The starting design is an antibody Fv that sits across helix, strand and loop residues of a flavodoxin-like domain-containing protein from Methanobacterium spitsbergense. All structures and outcomes here come from computation, with no affinity measured.

Target: MSKVEIYYFSGTGNSLHVARELKKRIPETKLIPIVSLLNEDVIETKGETIGFVFPIYLSSIPAPVRRFLKKKLI

Starting design: VH: EVQLVESGGGLVQPGGSLRLSCAASGYTFSRRFIHWVRQAPGKGLEWIGGILKRIDIEIFSPKFKGRFTISADTSKNTAYLQMNSLRAEDTAVYYCARGERRMSLGYWGQGTLVTVSS VL: DIQMTQSPSSLSASVGDRVTITCRASSSDVDDYVHWYQQKPGKAPKLLIYSADNLQSGVPSRFSGSRSGTDFTLTISSLQPEDFATYYCQQSVDNYTFGQGTKVEIK

Predicted structure:
């Protein structure tokens, strides 16, 4: 069972690379692609620690990440 | 019932352009990803890209980014695939498909054939 | 880029046989974001299994999916005449690549 869940958004691939490097260094880490969950209303989390990795564009959070963060996490 | 219908395929010469349409019905068009997947004759499936109009995001396979663009018109419940600088290897049946849980592709159109030939 | 390697590329089987098709992901990043499709000649693909082991609504229960690490398996417990088709796996983590396909032919 994964103790760390990292939700990532990668518009150019850099954030996936960062997420992968974190996974290598943090045991029991699962990577979760935000884009692949955008059709879902309720997100089931199972980790003890929840992290987010995404780029900042023009000093703002990407729209997909903003939409995802509004969802009900359980 | 959810339905997807592709149109716009045909014969085009190398270097040409073609715009495919995917007319969707039976659900709230803007709230689900629409993807484009192609299949060359006798070959496997190849994902091209997708669009979610609710937040105006497009995602692409790196192979197609730059030559192909994806757009959609919510007022017409239609997604589009614009293909430019077409080559013989772009000859394929082009499908549109709707994203479901974990972005599985649960609904597919019947496909439209694009033939790129001199 | 995540590669999905299917095996075998083709197989011949008789009605009633148990058929097993394997798909290996090049990265554990896929987790259970792997889906299986059936495609008959001249037809669009049809979703069979989503998220490694969930049977899609309307798909016969003779189809099942499983995962062991980065190895994903589609099983047809008793092959029927309508199951002769090509089967594809697909990952939905990054660039949504498909496996090369496995053609199941009647012996």
């Amino acid at each position: 069972m994964s103790k760390v869940e990292i939700y990532y958004f990668s518009g150019t691939g850099n954030s996936l690379h960062v997420a992968r490097e974190l996974k290598k260094r943090i045991p029991e880490t699962k990577l979760i692609p935000i884009v692949s969950l955008l059709n879902e209303d309720v997100i089931e989390t199972k980790g003890e620690t929840i992290g987010f990795v995404f780029p900042i564009y023009l000093s703002s959070i990407p729209a997909p990440v903003r939409r995802f963060l509004k969802k009900k996490l359980i | 019932e959810v339905q997807l219908v592709e149109s716009g395929g045909g014969l085009v010469q190398p270097g040409g352009s073609l715009r495919l349409s995917c007319a969707a019905s039976g659900y709230t068009f803007s709230r689900r990803f629409i993807h484009w997947v192609r299949q060359a004759p006798g070959k496997g499936l190849e994902w091209i890209g997708g669009i979610l109009k609710r937040i105006d995001i497009e995602i692409f396979s790196p192979k197609f980014k730059g030559r192909f663009t994806i757009s959609a018109d919510t007022s017409k419940n239609t997604a589009y695939l614009q293909m430019n600088s077409l080559r013989a290897e772009d000859t394929a049946v082009y499908y549109c498909a709707r994203g479901e849980r974990r972005m599985s592709l649960g609904y597919w159109g019947q496909g439209t054939l694009v033939t790129v030939s001199s | 880029d995540i590669q999905m390697t299917q095996s075998p590329s083709s197989l011949s089987a008789s009605v009633g046989d148990r058929v097993t098709i394997t798909c290996r992901a090049s990265s554990s990043d896929v987790d259970d974001y792997v889906h299986w499709y059936q495609q008959k000649p001249g037809k669009a693909p049809k979703l069979l299994i989503y998220s490694a082991d969930n049977l899609q609504s309307g798909v016969p229960s003779r189809f099942s999916g499983s995962r062991s690490g980065t190895d994903f398996t589609l099983t047809i417990s008793s092959l029927q005449p309508e199951d002769f088709a090509t089967y594809y796996c697909q990952q939905s983590v990054d660039n949504y690549t498909f496996g090369q396909g496995t053609k199941v032919e009647i012996k």

Numbering is sequential along each chain. Binder residues carry HC (heavy chain) or LC (light chain); unmarked residues are the target's. The HC covers Val35, Leu38, Asn39 and Pro64, while the LC meets Pro33 and Ser36 and forms salt bridges with Arg20, Lys23 and Lys30.

## Mutant 1

Q: LC Val93 rests on Pro33. What happens if it becomes Lys?

A: Predicted affinity is lower, and the start remains the running best. No reliable pose emerges; perhaps this nonpolar spot resists a charge.

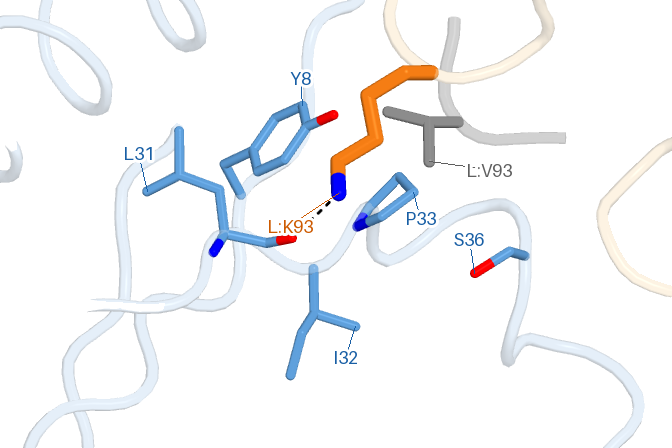
LC Val93 (old, gray) to Lys (new, orange), near target Tyr8 and Pro33 (blue). Throughout, dashed lines are the polar contacts of just the one model drawn; the text counts only contacts that most of the models share.

## Mutant 2

Q: What about LC Val93 to Phe, at the same Pro33 contact?

A: This is predicted to boost binding greatly and becomes the running best. Phe contacts Tyr8, Leu16, Leu31 and Pro33, with a backbone hydrogen bond to Tyr8. The ring probably fills a hydrophobic patch that Val cannot span.

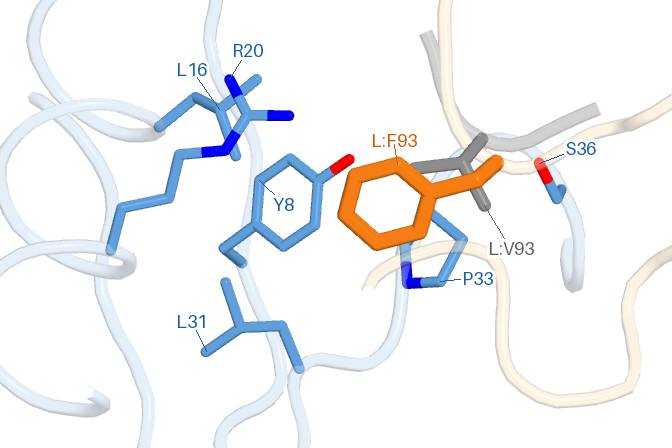
LC Val93 to Phe, near Tyr8, Leu16, Leu31 and Pro33.

## Mutant 3

Q: HC Arg32 touches Asn39, and HC Ile55 touches Ala63, Pro64 and Arg67. What if they become Lys and Val respectively, alongside two noncontact swaps, HC Asp56 to Gly and LC Gln56 to Glu?

A: Predicted affinity is higher, and all four carry forward. Val keeps the same partners, while Lys adds a hydrogen bond to the Asn39 backbone. That may help, though no swap is isolated.

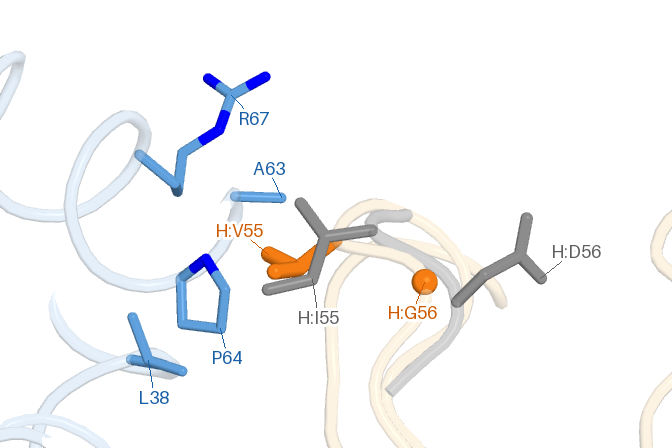
HC Ile55 to Val and HC Asp56 to Gly, near Pro64 and Arg67.

## Mutant 4

Q: HC Arg31 grazes Asn39, and LC Tyr96 hydrogen-bonds to Ser36. How do HC Arg31 to Tyr and LC Tyr96 to Val fare?

A: They are predicted to diminish binding. The Ser36 bond disappears, and LC Phe93 loses its Tyr8 bond and Leu16 contact, plausibly outweighing a new salt bridge to Glu40.

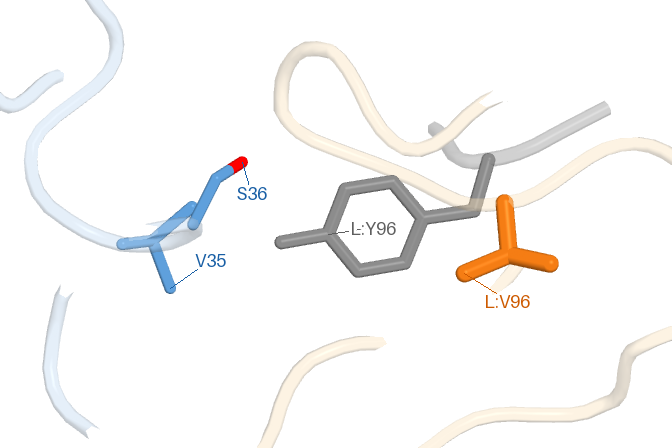
LC Tyr96 to Val, near Val35 and Ser36.

## Mutant 5

Q: LC Tyr33 lies against Pro33, Ser36 and Leu37. What does Arg do here?

A: Predicted affinity is much lower. Arg keeps Pro33 and hydrogen-bonds to Ser36 but leaves Leu37, suggesting that this surface prefers a ring to a flexible cation.

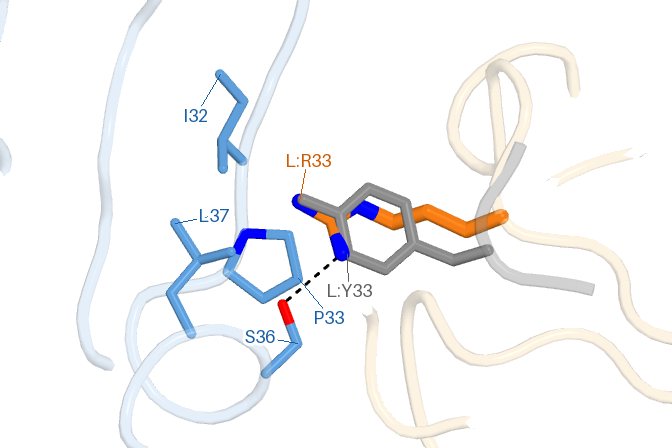
LC Tyr33 to Arg, near Pro33, Ser36 and Leu37.

## Mutant 6

Q: HC Gly99 makes a backbone hydrogen bond to Asn39. What follows a swap to Ser?

A: It is predicted to diminish binding. Ser adds a bond to Asn39, but HC Lys32 loses hold of that residue, possibly through crowding.

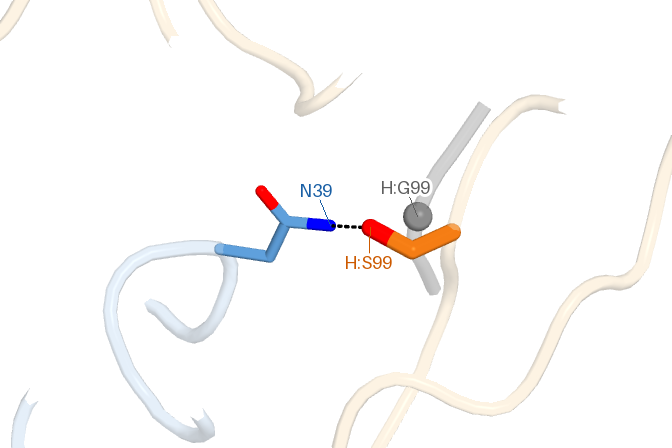
HC Gly99 to Ser, beside Asn39.

## Mutant 7

Q: HC Phe33 touches Val35, Leu38 and Asn39; HC Arg102 bonds to Glu40; LC Asp29 pairs with Arg20 and Lys23; LC Phe93 fills the Tyr8 patch. What if they become Ser, Val, Tyr and Leu respectively?

A: Predicted affinity is far lower. With no dependable pose, the loss of two rings and the salt bridges is only a possible cause.

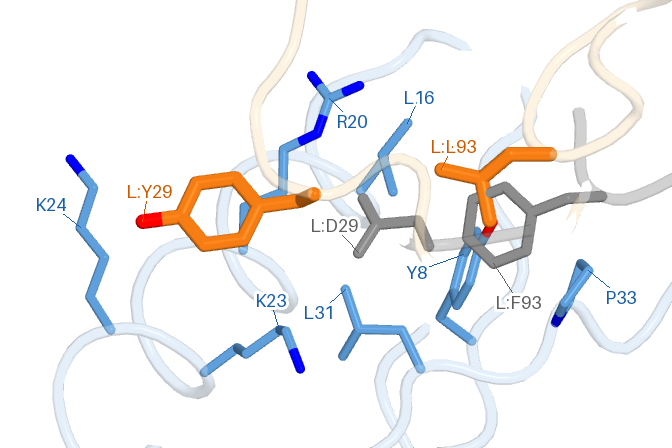
LC Phe93 to Leu and LC Asp29 to Tyr, near Tyr8, Arg20 and Lys23.

## Mutant 8

Q: HC Val55 touches Ala63, Pro64 and Arg67, and HC Met103 touches Ser36 and Asn39. Suppose they become Leu and Gln, with HC Phe33 to Ile over Val35 and the salt-bridging LC Asp29 to Tyr?

A: The set is predicted to diminish binding. Gln bonds to Asn39, but Ile retains only Leu38, Leu sits loosely, and Tyr trades salt bridges for packing. Any of these losses could matter.

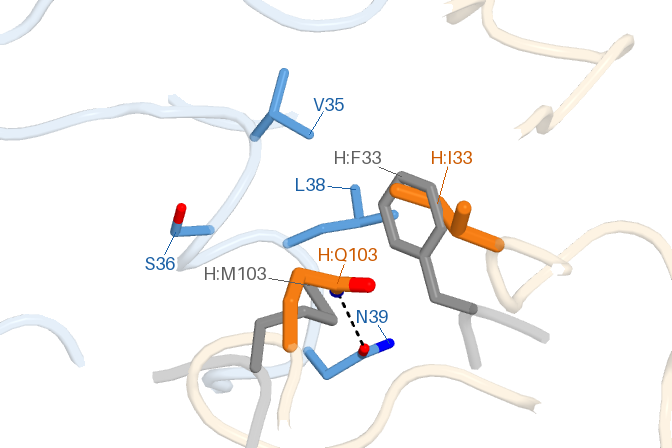
HC Met103 to Gln and HC Phe33 to Ile, near Ser36, Leu38 and Asn39.

## Mutant 9

Q: HC Leu52 contacts Leu38, and HC Glu100 brushes Asn39. What comes of HC Leu52 to Ile with HC Glu100 to Ala?

A: Predicted affinity is essentially unchanged, so neither is kept. Ile still reaches Leu38, and a salt bridge from HC Arg101 to Glu40 may offset packing lost elsewhere.

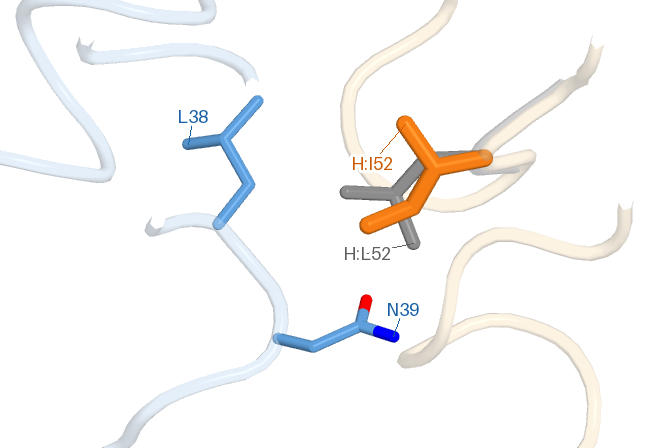
HC Leu52 to Ile, near Leu38 and Asn39.

## Mutant 10

Q: HC Lys32 (on Asn39), HC Val55 (on Pro64) and LC Phe93 (on the Tyr8 patch) revert to Arg, Ile and Val. What results when the Ser36-bonded LC Tyr96 also becomes Leu?

A: Predicted affinity is sharply lower. Val packs against Pro33 alone, Arg lacks the Asn39 bond, and Leu misses Ser36. Given mutant 2, losing Phe probably contributes heavily.

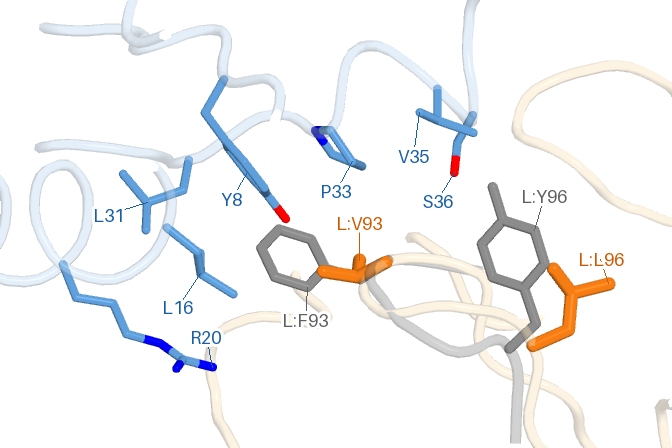
LC Phe93 to Val and LC Tyr96 to Leu, near Tyr8, Pro33 and Ser36.

## Mutant 11

Q: HC Ile57 contacts Phe9 and Pro64, while LC Asp94 skims Tyr8 and Leu16. How about HC Ile57 to Leu with LC Asp94 to Ile?

A: The pair is predicted to boost binding and joins the running best. Leu additionally reaches Val35, while Ile still only skims. Extra packing or charge removal could be responsible.

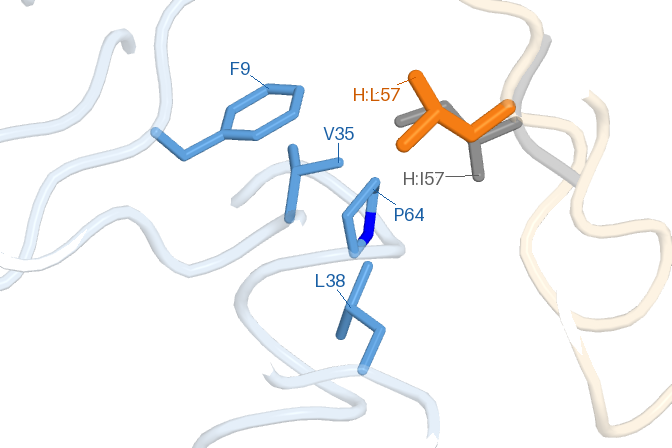
HC Ile57 to Leu, near Phe9, Val35 and Pro64.

## Mutant 12

Q: HC Gly99 and LC Ser92 make backbone bonds to Asn39 and Ser36. What if they become Ala and Thr, while HC Arg31, grazing Asn39, becomes Ser and the noncontacting HC Phe29 becomes Ile?

A: This is predicted to diminish binding greatly. Both bonds survive, and the small packing shifts do not explain so large a drop.

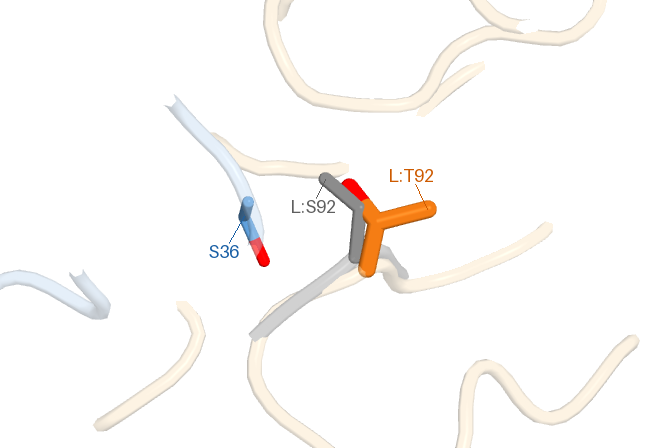
LC Ser92 to Thr, beside Ser36.

## Mutant 13

Q: What does HC Gly99 to Ala do alone at that Asn39 contact?

A: Predicted affinity is lower. The backbone bond persists, but HC Met103 exchanges Asn39 for Val35. As with Ser, even a small side chain seems to disturb its neighbours.

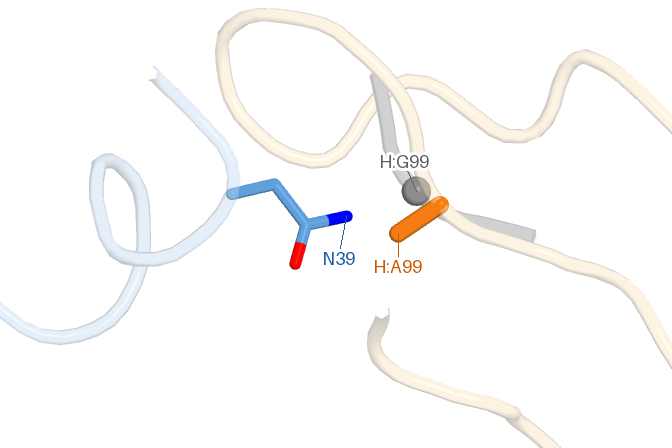
HC Gly99 to Ala, beside Asn39.

## Mutant 14

Q: HC Leu52 meets Leu38, and HC Arg102 has a backbone bond to Glu40. What if they become Val and Asn respectively?

A: Predicted affinity is much lower. Both contacts vanish, as does the bond from HC Met103 to Ser36. Val may be too short, or Asn may shift the loop.

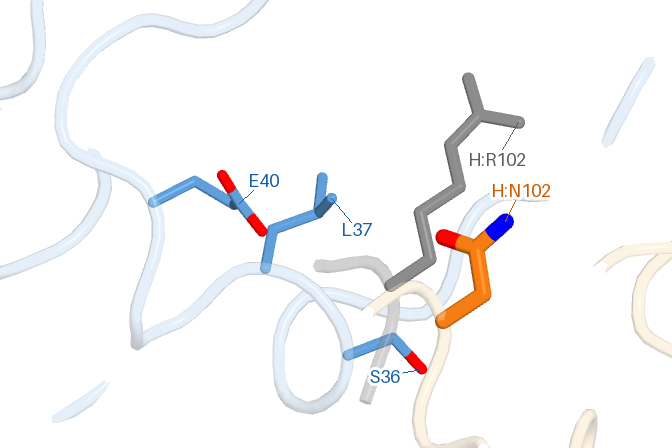
HC Arg102 to Asn, near Ser36, Leu37 and Glu40.

## Mutant 15

Q: HC Arg54 lies against the like-charged Arg67, and LC Tyr33 covers Pro33, Ser36 and Leu37. How do HC Arg54 to Ser and LC Tyr33 to Phe compare?

A: Predicted affinity holds about level, and the running best stays. Ser hydrogen-bonds to Arg67, while Phe keeps the ring's contacts and adds Ile32, hinting that the hydroxyl is dispensable.

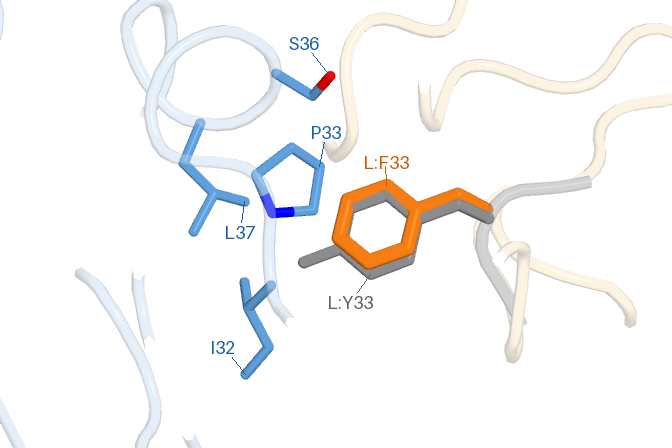
LC Tyr33 to Phe, near Ile32, Pro33 and Leu37.

## Mutant 16

Q: HC Lys32 bonds to the Asn39 backbone, and LC Ile94 brushes Tyr8 and Leu16. What if they return to Arg and Asp?

A: The reversal is predicted to diminish binding. Arg loses that bond and Asp sets a charge against Leu16; either could be the cost.

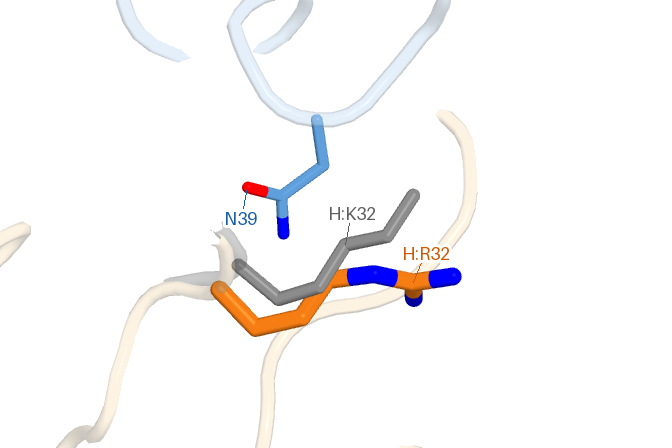
HC Lys32 to Arg, beside Asn39.

## What the target wants

The overall best is mutant 11, with far higher predicted affinity than the start. It carries HC Lys32, HC Val55, HC Gly56, HC Leu57, LC Glu56, LC Phe93 and LC Ile94.

Final design: VH: EVQLVESGGGLVQPGGSLRLSCAASGYTFSRKFIHWVRQAPGKGLEWIGGILKRVGLEIFSPKFKGRFTISADTSKNTAYLQMNSLRAEDTAVYYCARGERRMSLGYWGQGTLVTVSS VL: DIQMTQSPSSLSASVGDRVTITCRASSSDVDDYVHWYQQKPGKAPKLLIYSADNLESGVPSRFSGSRSGTDFTLTISSLQPEDFATYYCQQSFINYTFGQGTKVEIK

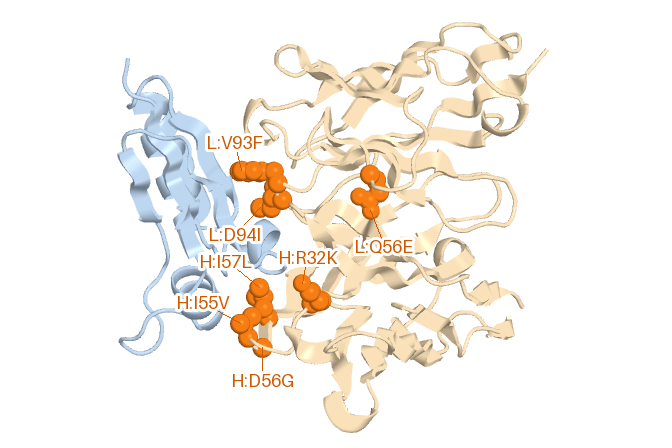
The final complex, with the target pale blue, the binder pale orange and changed side chains as orange spheres.

The predictions most clearly favor LC Phe93 on the hydrophobic patch around Tyr8, an aromatic ring at LC 33 over Pro33 and Leu37, and HC Gly99 beside Asn39.

Combined swaps more tentatively favor hydrophobic packing from HC Phe33, HC Leu52 and HC Leu57, hydrogen bonds from HC Lys32, HC Arg102 and LC Tyr96, and LC Asp29 facing Arg20 and Lys23.

The predictions argue against positive charge at LC 33 or LC 93, shrinking the interface rings, and adding a side chain at HC 99, even one that offers another hydrogen bond.